# Shaping a Nanobody Against a Bacterial Acyltransferase

An aspartate in a loop places a negative charge beside a patch of largely nonpolar strand residues on the target, an acyltransferase from Gammaproteobacteria. A series of nanobody variants was compared at this site. All structures and effects described here came from computational prediction rather than measurement, and real binding may differ.

Target sequence: MEGQGNRLIIDQGCHLKGLVIEVLGNHCTLVIGKRVKNTGPGKLSCREAGTRLLIGDDSLLATGITMLTSDGHDIYDASGQRINAANDIVIGRRVWIGQEVMILKGAQIGDDCIIGARATVTGKIAATSIAVGNPAKAIRANITWHERLTFAARGPRPPADPQHDRP

Starting nanobody: EVQLVESGGGLVKPGGSLRLSCAASGFTVSDYLMAWFRQAPGKEREFVSAIFKHDVLLYVDSVKGRFTISRDNAKNSLYLQMNSLRAEDTAVYYCAATKYLSLMPDGYDYWGQGTLVTVSS

The two are predicted to dock like this:
Amino acid sequence: MEGQGNRLIIDQGCHLKGLVIEVLGNHCTLVIGKRVKNTGPGKLSCREAGTRLLIGDDSLLATGITMLTSDGHDIYDASGQRINAANDIVIGRRVWIGQEVMILKGAQIGDDCIIGARATVTGKIAATSIAVGNPAKAIRANITWHERLTFAARGPRPPADPQHDRP
Amino acid sequence: EVQLVESGGGLVKPGGSLRLSCAASGFTVSDYLMAWFRQAPGKEREFVSAIFKHDVLLYVDSVKGRFTISRDNAKNSLYLQMNSLRAEDTAVYYCAATKYLSLMPDGYDYWGQGTLVTVSS
Repeated sequence: MEGQGNRLIIDQGCHLKGLVIEVLGNHCTLVIGKRVKNTGPGKLSCREAGTRLLIGDDSLLATGITMLTSDGHDIYDASGQRINAANDIVIGRRVWIGQEVMILKGAQIGDDCIIGARATVTGKIAATSIAVGNPAKAIRANITWHERLTFAARGPRPPADPQHDRP
Repeated sequence: EVQLVESGGGLVKPGGSLRLSCAASGFTVSDYLMAWFRQAPGKEREFVSAIFKHDVLLYVDSVKGRFTISRDNAKNSLYLQMNSLRAEDTAVYYCAATKYLSLMPDGYDYWGQGTLVTVSS
């Protein structure tokens, strides 16, 4: 972390591996909620003054994810006015973020969503949705997902991929 | 058993100030994510501000620098100081609580009845 008034908060019960976490600027805040897990390396970058990067409780981050509140460099129009301001990222509770997903400034992902592998999220995804693509769009609503595969509890091995996300 | 009761709404001129209060009972405000939402006529309920444990404060962009969220743990209450009010701030303001980290209305378990704020010349 660099700058003044920056905060990194990692709540209890998280299992994080190989995350590169940046909190750069003034009064930037990155919060990882309770029991968040990631399955492999990724990058969380909260940059530019006053921005927030929030990950809700019980969310699951797959390998290779990237979250960026800032483009990293300024872009100006012909009149000299900056056109690419940073913006917050807000991820709700129990969100399953698929492998190699990019989540960019201003993204808001509602509770209980699934973001398909290699999607790029730039806007709002309503709660209980499966979203895919670049830019990510909801393709199904009113879904749930479970972290545990059913075969671990009750019976024969299910198919190799989770039943709610098939990227 | 769980109750959130908002007060402090009213009519105010542009540029004016109001302070909203939310009294909580049935739970301890410091154990919860406490938030303010608002709903303007014909619009969806939208996030305004939240306060987490360790006093992490969040604001929607349109109110940054004008609104201040706070809580008083001894009074088990949540507050929203609203300065430099604009016509666009006219809405019913709701106090809300959840055990989860969420800024979406569907992530909140408990809601107050709302208090009306009208900003008009």

Numbering runs sequentially along each chain, not by an antibody scheme. In the starting binder's CDR2 loop, K53 formed a salt bridge with that aspartate, target D11, while H54 and L57 made backbone hydrogen bonds to target R7 and R52. Binder V56 and L58 lay against the strands, and CDR3 added packing through Y100, L101, L103 and M104. Every mutation was made in the best nanobody so far, called the baseline.

## 1. L101->N

L101->N in CDR3 was predicted to diminish binding sharply. The leucine had rested on target L54, I55 and G56, whereas the asparagine mutant could not be placed reliably. An amide probably suited this nonpolar patch poorly, and the baseline stood.

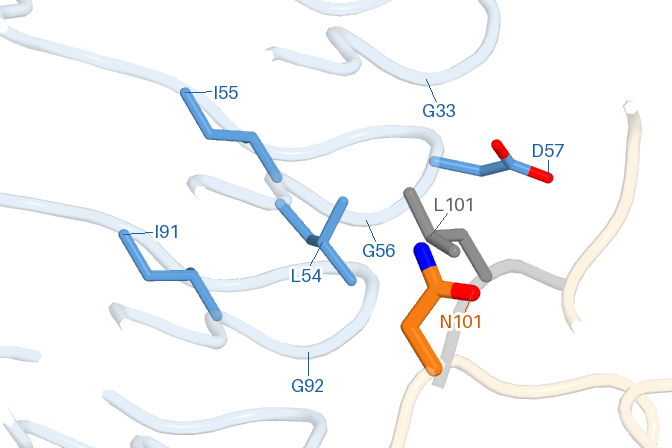
L101->N near target L54, I55 and G56, with the old side chain gray, the new one orange and target residues blue. Each close-up shows one of several predicted models, with close polar atoms joined by dashes; only those that persist from model to model count as bonds in the text.

## 2. V56->W

A large loss of predicted binding followed V56->W in CDR2. Valine had fitted against target T29, but tryptophan yielded no dependable model of the complex. The indole may have been too bulky for the space, and valine was retained.

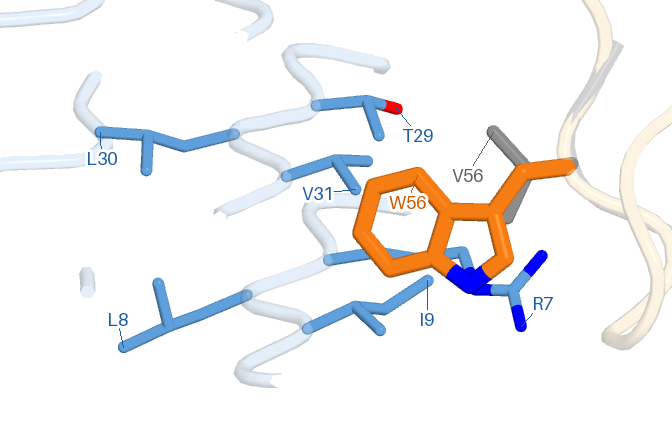
V56->W laid onto the baseline pose, near target I9, T29 and V31.

## 3. F52->L, Y59->F and S102->L

Together, F52->L and Y59->F in CDR2 and S102->L in CDR3 were predicted to diminish binding greatly and were dropped. Binder F52 had only grazed target V31 and L54, Y59 had brushed target D88, and S102 had no consistent partner. Such sparse contacts did not explain why the mutant's placement became uncertain.

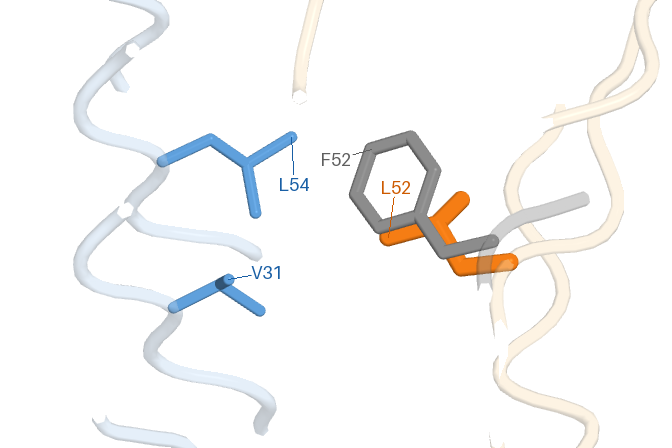
F52->L beside target V31 and L54.

## 4. Y100->R

Y100->R in CDR3 was predicted to boost binding substantially. Tyrosine had lain against target R93, while arginine packed against target D111 instead. Elsewhere, binder H54 gained a hydrogen bond to target D11. A positive side chain plausibly suited its acidic neighbor, although no salt bridge appeared between them in this model. This mutant became the baseline.

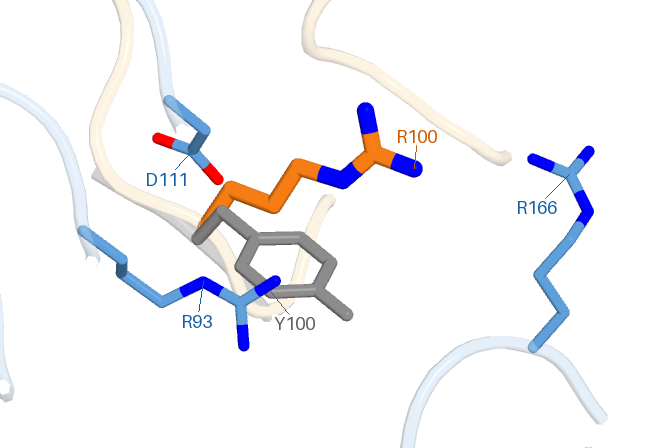
Y100->R near target R93 and D111, with the old binder laid onto the new pose.

## 5. F52->L, L57->T and Y110->T

Predicted binding fell steeply with F52->L and L57->T in CDR2 plus Y110->T in CDR3. Binder T57 kept the backbone bond to target R52 and added another hydrogen bond to it, but position 52 lost its faint touch on target L54. Position 110 had no steady contact either way.

Elsewhere, binder K53 lost a salt bridge with target D57 and approached the like-charged target K34, while binder H54 lost its bond to target D11. These changes may have outweighed a new salt bridge from binder K64 to target D88. None of the mutations was kept.

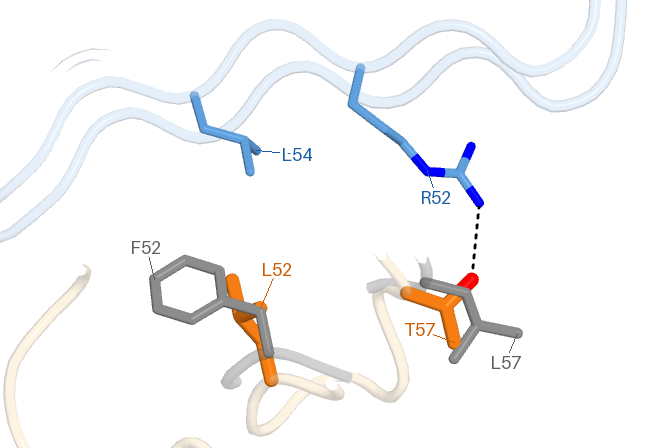
L57->T and F52->L beside target R52 and L54.

## 6. H54->Y, Y59->R and D106->G

Combining H54->Y, Y59->R and D106->G was predicted to diminish binding severely, so the baseline held. No trustworthy pose emerged. Binder H54 had engaged target R7, I9 and D11, whereas Y59 and D106 had only skimmed the surface. Losing the histidine was therefore a plausible cause, though it was not tested alone.

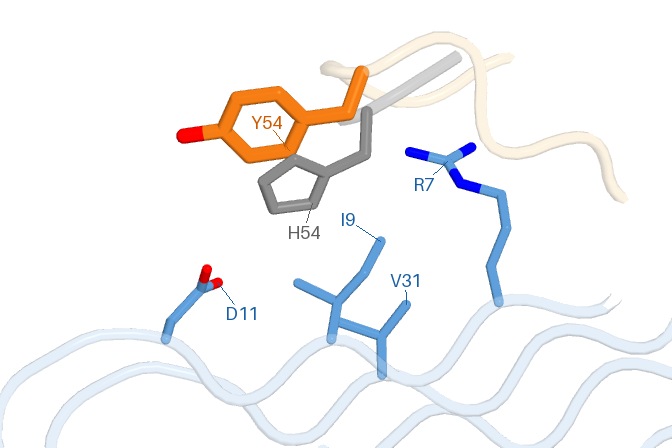
H54->Y laid onto the baseline pose, near target R7, I9 and D11.

## 7. F52->Y, K53->R and L103->T

The mutant carrying F52->Y, K53->R and L103->T was predicted to boost binding. Binder R53 preserved the salt bridges with target D11 and D57 and packed against target K34, despite their shared charge. Binder T103 still lay on target V90 but now hydrogen-bonded to target Q108, while Y52 remained peripheral.

Binder R100 also gained a salt bridge with target D111, and H54 settled against target D11. The richer polar network probably helped, but no single mutation could be credited. All three entered the baseline.

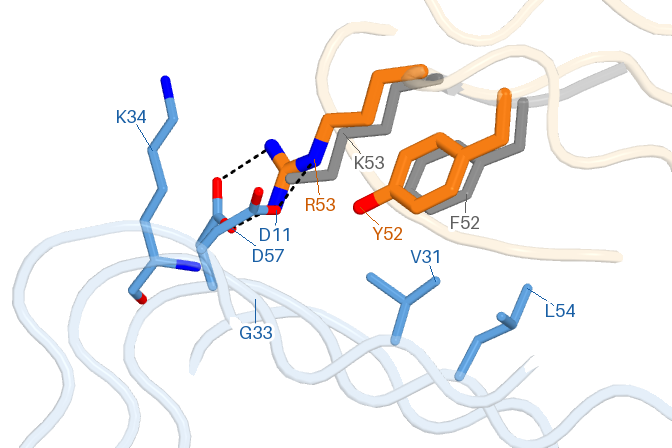
K53->R and F52->Y with target D11, V31, K34, L54 and D57.

## 8. Y52->W, L101->Y and D106->R

Y52->W, L101->Y and D106->R greatly diminished predicted binding and were discarded. The complex could not be modelled with confidence. Binder L101 had nestled among target L54, G56 and V90, while the other two residues made only glancing contacts. Crowding by tyrosine was one possible explanation, although all three side chains had grown.

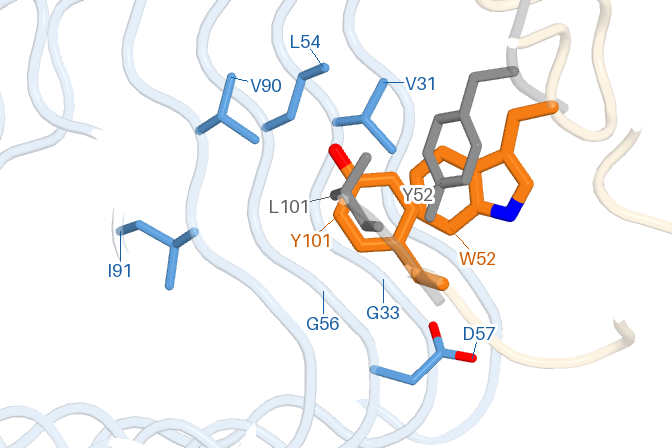
L101->Y and Y52->W near target V31, L54, G56 and V90.

## 9. S102->D

On its own, S102->D in CDR3 was predicted to diminish binding. Serine had lightly touched target V90, whereas aspartate brought a negative charge close to target D111, suggesting repulsion. Binder R53 also lost its packing against target K34. Serine stayed.

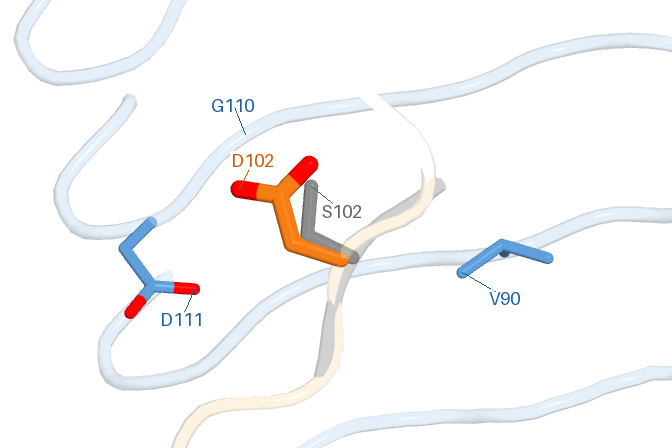
S102->D near target V90, G110 and D111.

## 10. L57->T

L57->T left predicted binding essentially unchanged and was not adopted. The backbone bond to target R52 persisted, threonine added a hydrogen bond to the same residue, and binder L58 gained contact with target V90. Extra contacts thus brought no clear advantage. The result also suggested that this mutation alone did not account for mutant 5, although the baselines differed.

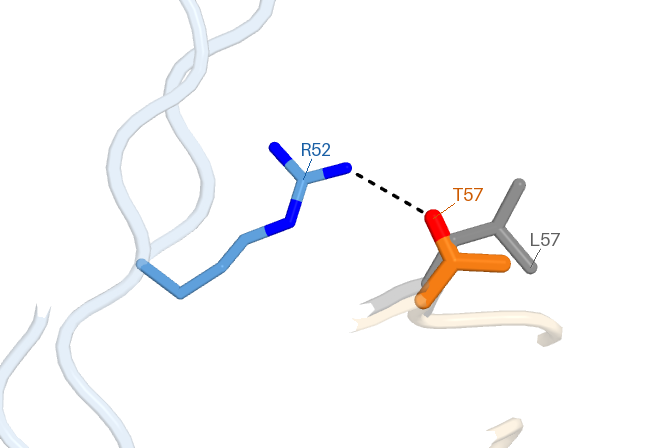
L57->T beside target R52.

## 11. R53->Y, L57->R and T103->L

R53->Y, L57->R and T103->L were together predicted to diminish binding markedly. Binder Y53 found no lasting partner, forfeiting the salt bridges with target D11 and D57. Binder R57 kept the backbone bond to target R52, and L103 packed against target V90 and Q108 without the hydrogen bond.

Binder H54 also lost its hold on target D11, as did M104 on target K124. Removing the charge at position 53 probably contributed, and the baseline was retained.

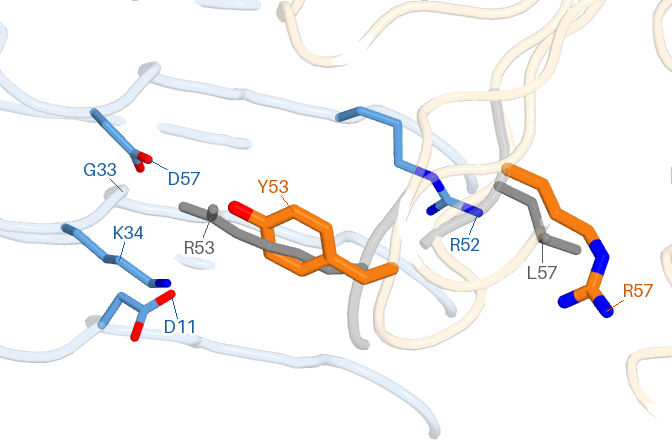
R53->Y and L57->R with target D11, K34, R52 and D57.

## 12. L57->S

With L57->S, predicted binding stayed about level, and the baseline kept its leucine. The bond to target R52 again survived, as expected for one made through the backbone. Binder L58 gained packing on target V90, while R53 and H54 lost packing on target K34 and D11, respectively, and R100 lost its salt bridge with target D111. These shifts had little apparent net effect.

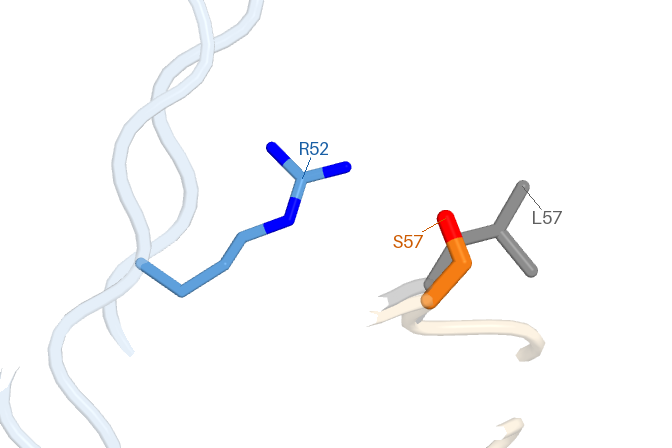
L57->S beside target R52.

## 13. H54->P, V56->T and Y59->N

The CDR2 mutations H54->P, V56->T and Y59->N were predicted to diminish binding heavily and were set aside. The mutant had no reliable orientation on the target. Proline lacks a backbone NH and restricts loop shape, so it may have disrupted histidine's contacts with target R7, I9 and D11. Threonine also added polarity where valine had met target T29 and L54. Their effects could not be separated from that of the peripheral N59.

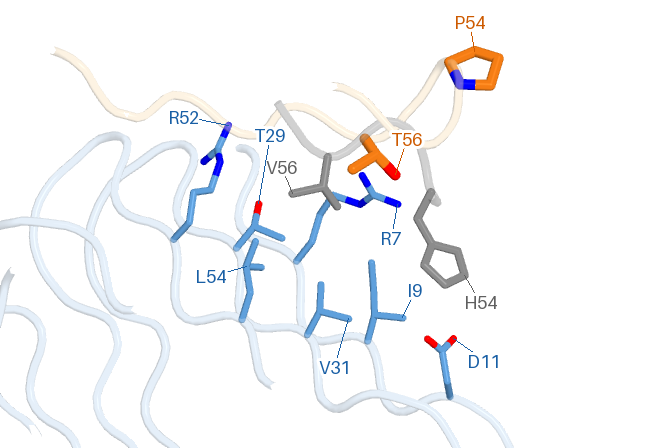
V56->T and H54->P laid onto the baseline pose, near target R7, I9, D11, T29 and L54.

## 14. R100->G, L101->T and T103->Y

A boost in predicted binding came from R100->G, L101->T and T103->Y in CDR3. Glycine gave up the salt bridge with target D111 and merely brushed target R93. Binder T101 lost leucine's packing on target L54 and V90, but stayed against G56 and hydrogen-bonded to the backbone of target I91. Binder Y103 traded the hydrogen bond with target Q108 for one with D88 and spread across target D88, V90 and Q108.

Binder M104 gained contact with target I109, while V56 lost contact with target L54. The gains apparently outweighed the losses, though individual contributions were unresolved. This mutant became the baseline.

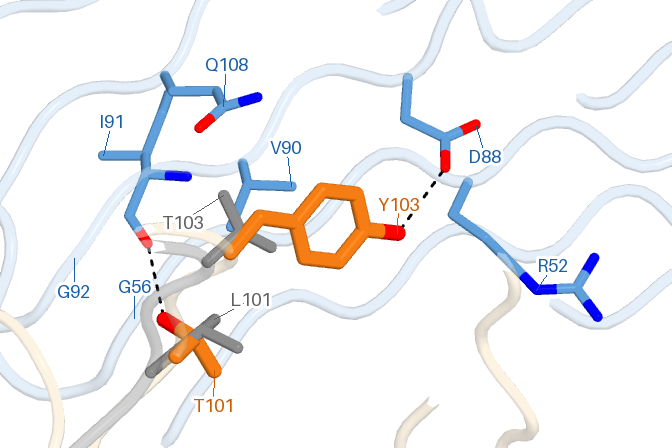
L101->T and T103->Y with target G56, D88, V90, I91 and Q108.

## 15. M104->F

M104->F in CDR3 was predicted to diminish binding drastically. Phenylalanine still met target Q108 and K124 but missed I109. A flexible methionine chain may have followed this surface better than a rigid ring could, and it was retained.

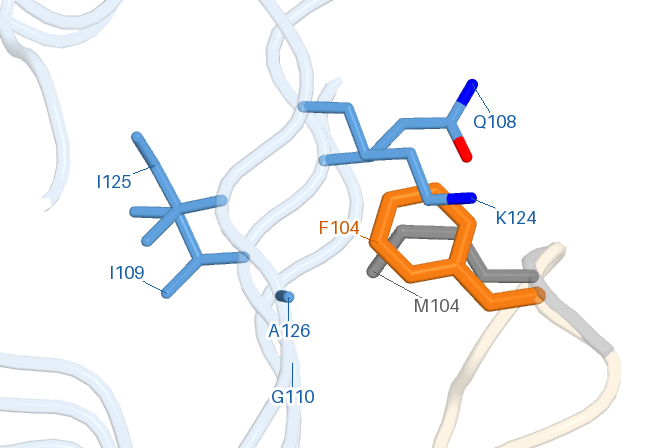
M104->F near target Q108, I109 and K124.

## 16. V56->D, L57->W and Y103->F

Predicted binding dropped far below the baseline with V56->D, L57->W and Y103->F, and none was kept. No credible pose was obtained. Aspartate put a charge where valine had packed on target T29, tryptophan added bulk near target R52, and phenylalanine lacked the hydroxyl suited to bonding with target D88. Any of these could have contributed.

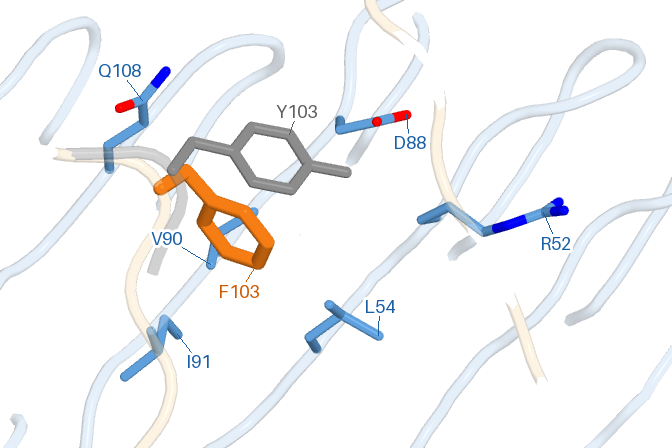
Y103->F laid onto the baseline pose, near target D88, V90 and Q108.

## 17. R53->T, K99->R and D106->R

R53->T, K99->R and D106->R were predicted to diminish binding strongly, leaving the baseline in place. The mutant's position on the target was uncertain. Binder K99 and D106 had been marginal contacts, so the likelier cause was that a short, neutral threonine could not replace arginine's salt bridges with target D11 and D57.

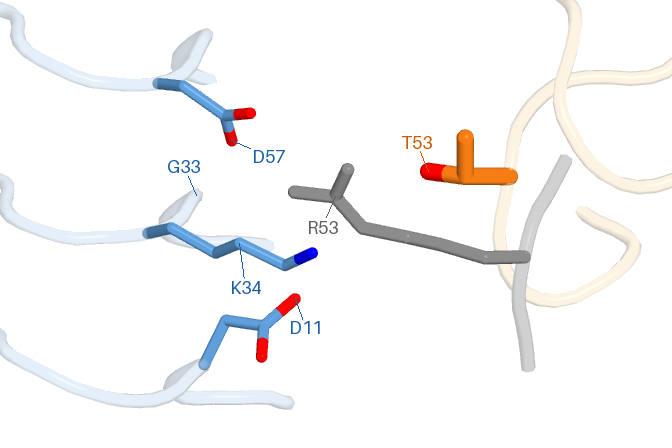
R53->T near target D11, K34 and D57.

## The resulting design

Mutant 14 ranked highest, with predicted binding far above that of the start and a confidently modelled interface. It differed from the start by F52->Y, K53->R, Y100->G, L101->T and L103->Y.

Final nanobody: EVQLVESGGGLVKPGGSLRLSCAASGFTVSDYLMAWFRQAPGKEREFVSAIYRHDVLLYVDSVKGRFTISRDNAKNSLYLQMNSLRAEDTAVYYCAATKGTSYMPDGYDYWGQGTLVTVSS

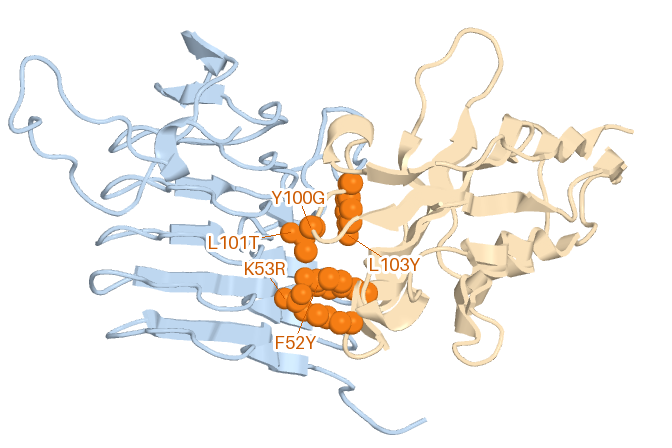
The final complex, with the target pale blue, the binder pale orange and side chains that differ from the start shown as orange spheres.

## What the target wants from a binder

In CDR2, the predictions favored a long, positive side chain at 53 facing target D11 and D57, histidine at 54 against target R7, I9 and D11, and a compact valine at 56 on target T29. Binder L58 packed on target R52 and L54 but was never varied. Position 57 bonded through its backbone and accepted leucine, threonine or serine.

In CDR3, the favored combination joined glycine at 100 with threonine at 101 bonding to the backbone of target I91, tyrosine at 103 covering target D88, V90 and Q108, and flexible methionine at 104 reaching target I109.

Single mutations argued against large aromatics at binder positions 56 and 104, asparagine at 101, and negative charge at 102. Combined mutations suggested, less directly, that a binder should avoid giving up the charge at 53 or the histidine at 54.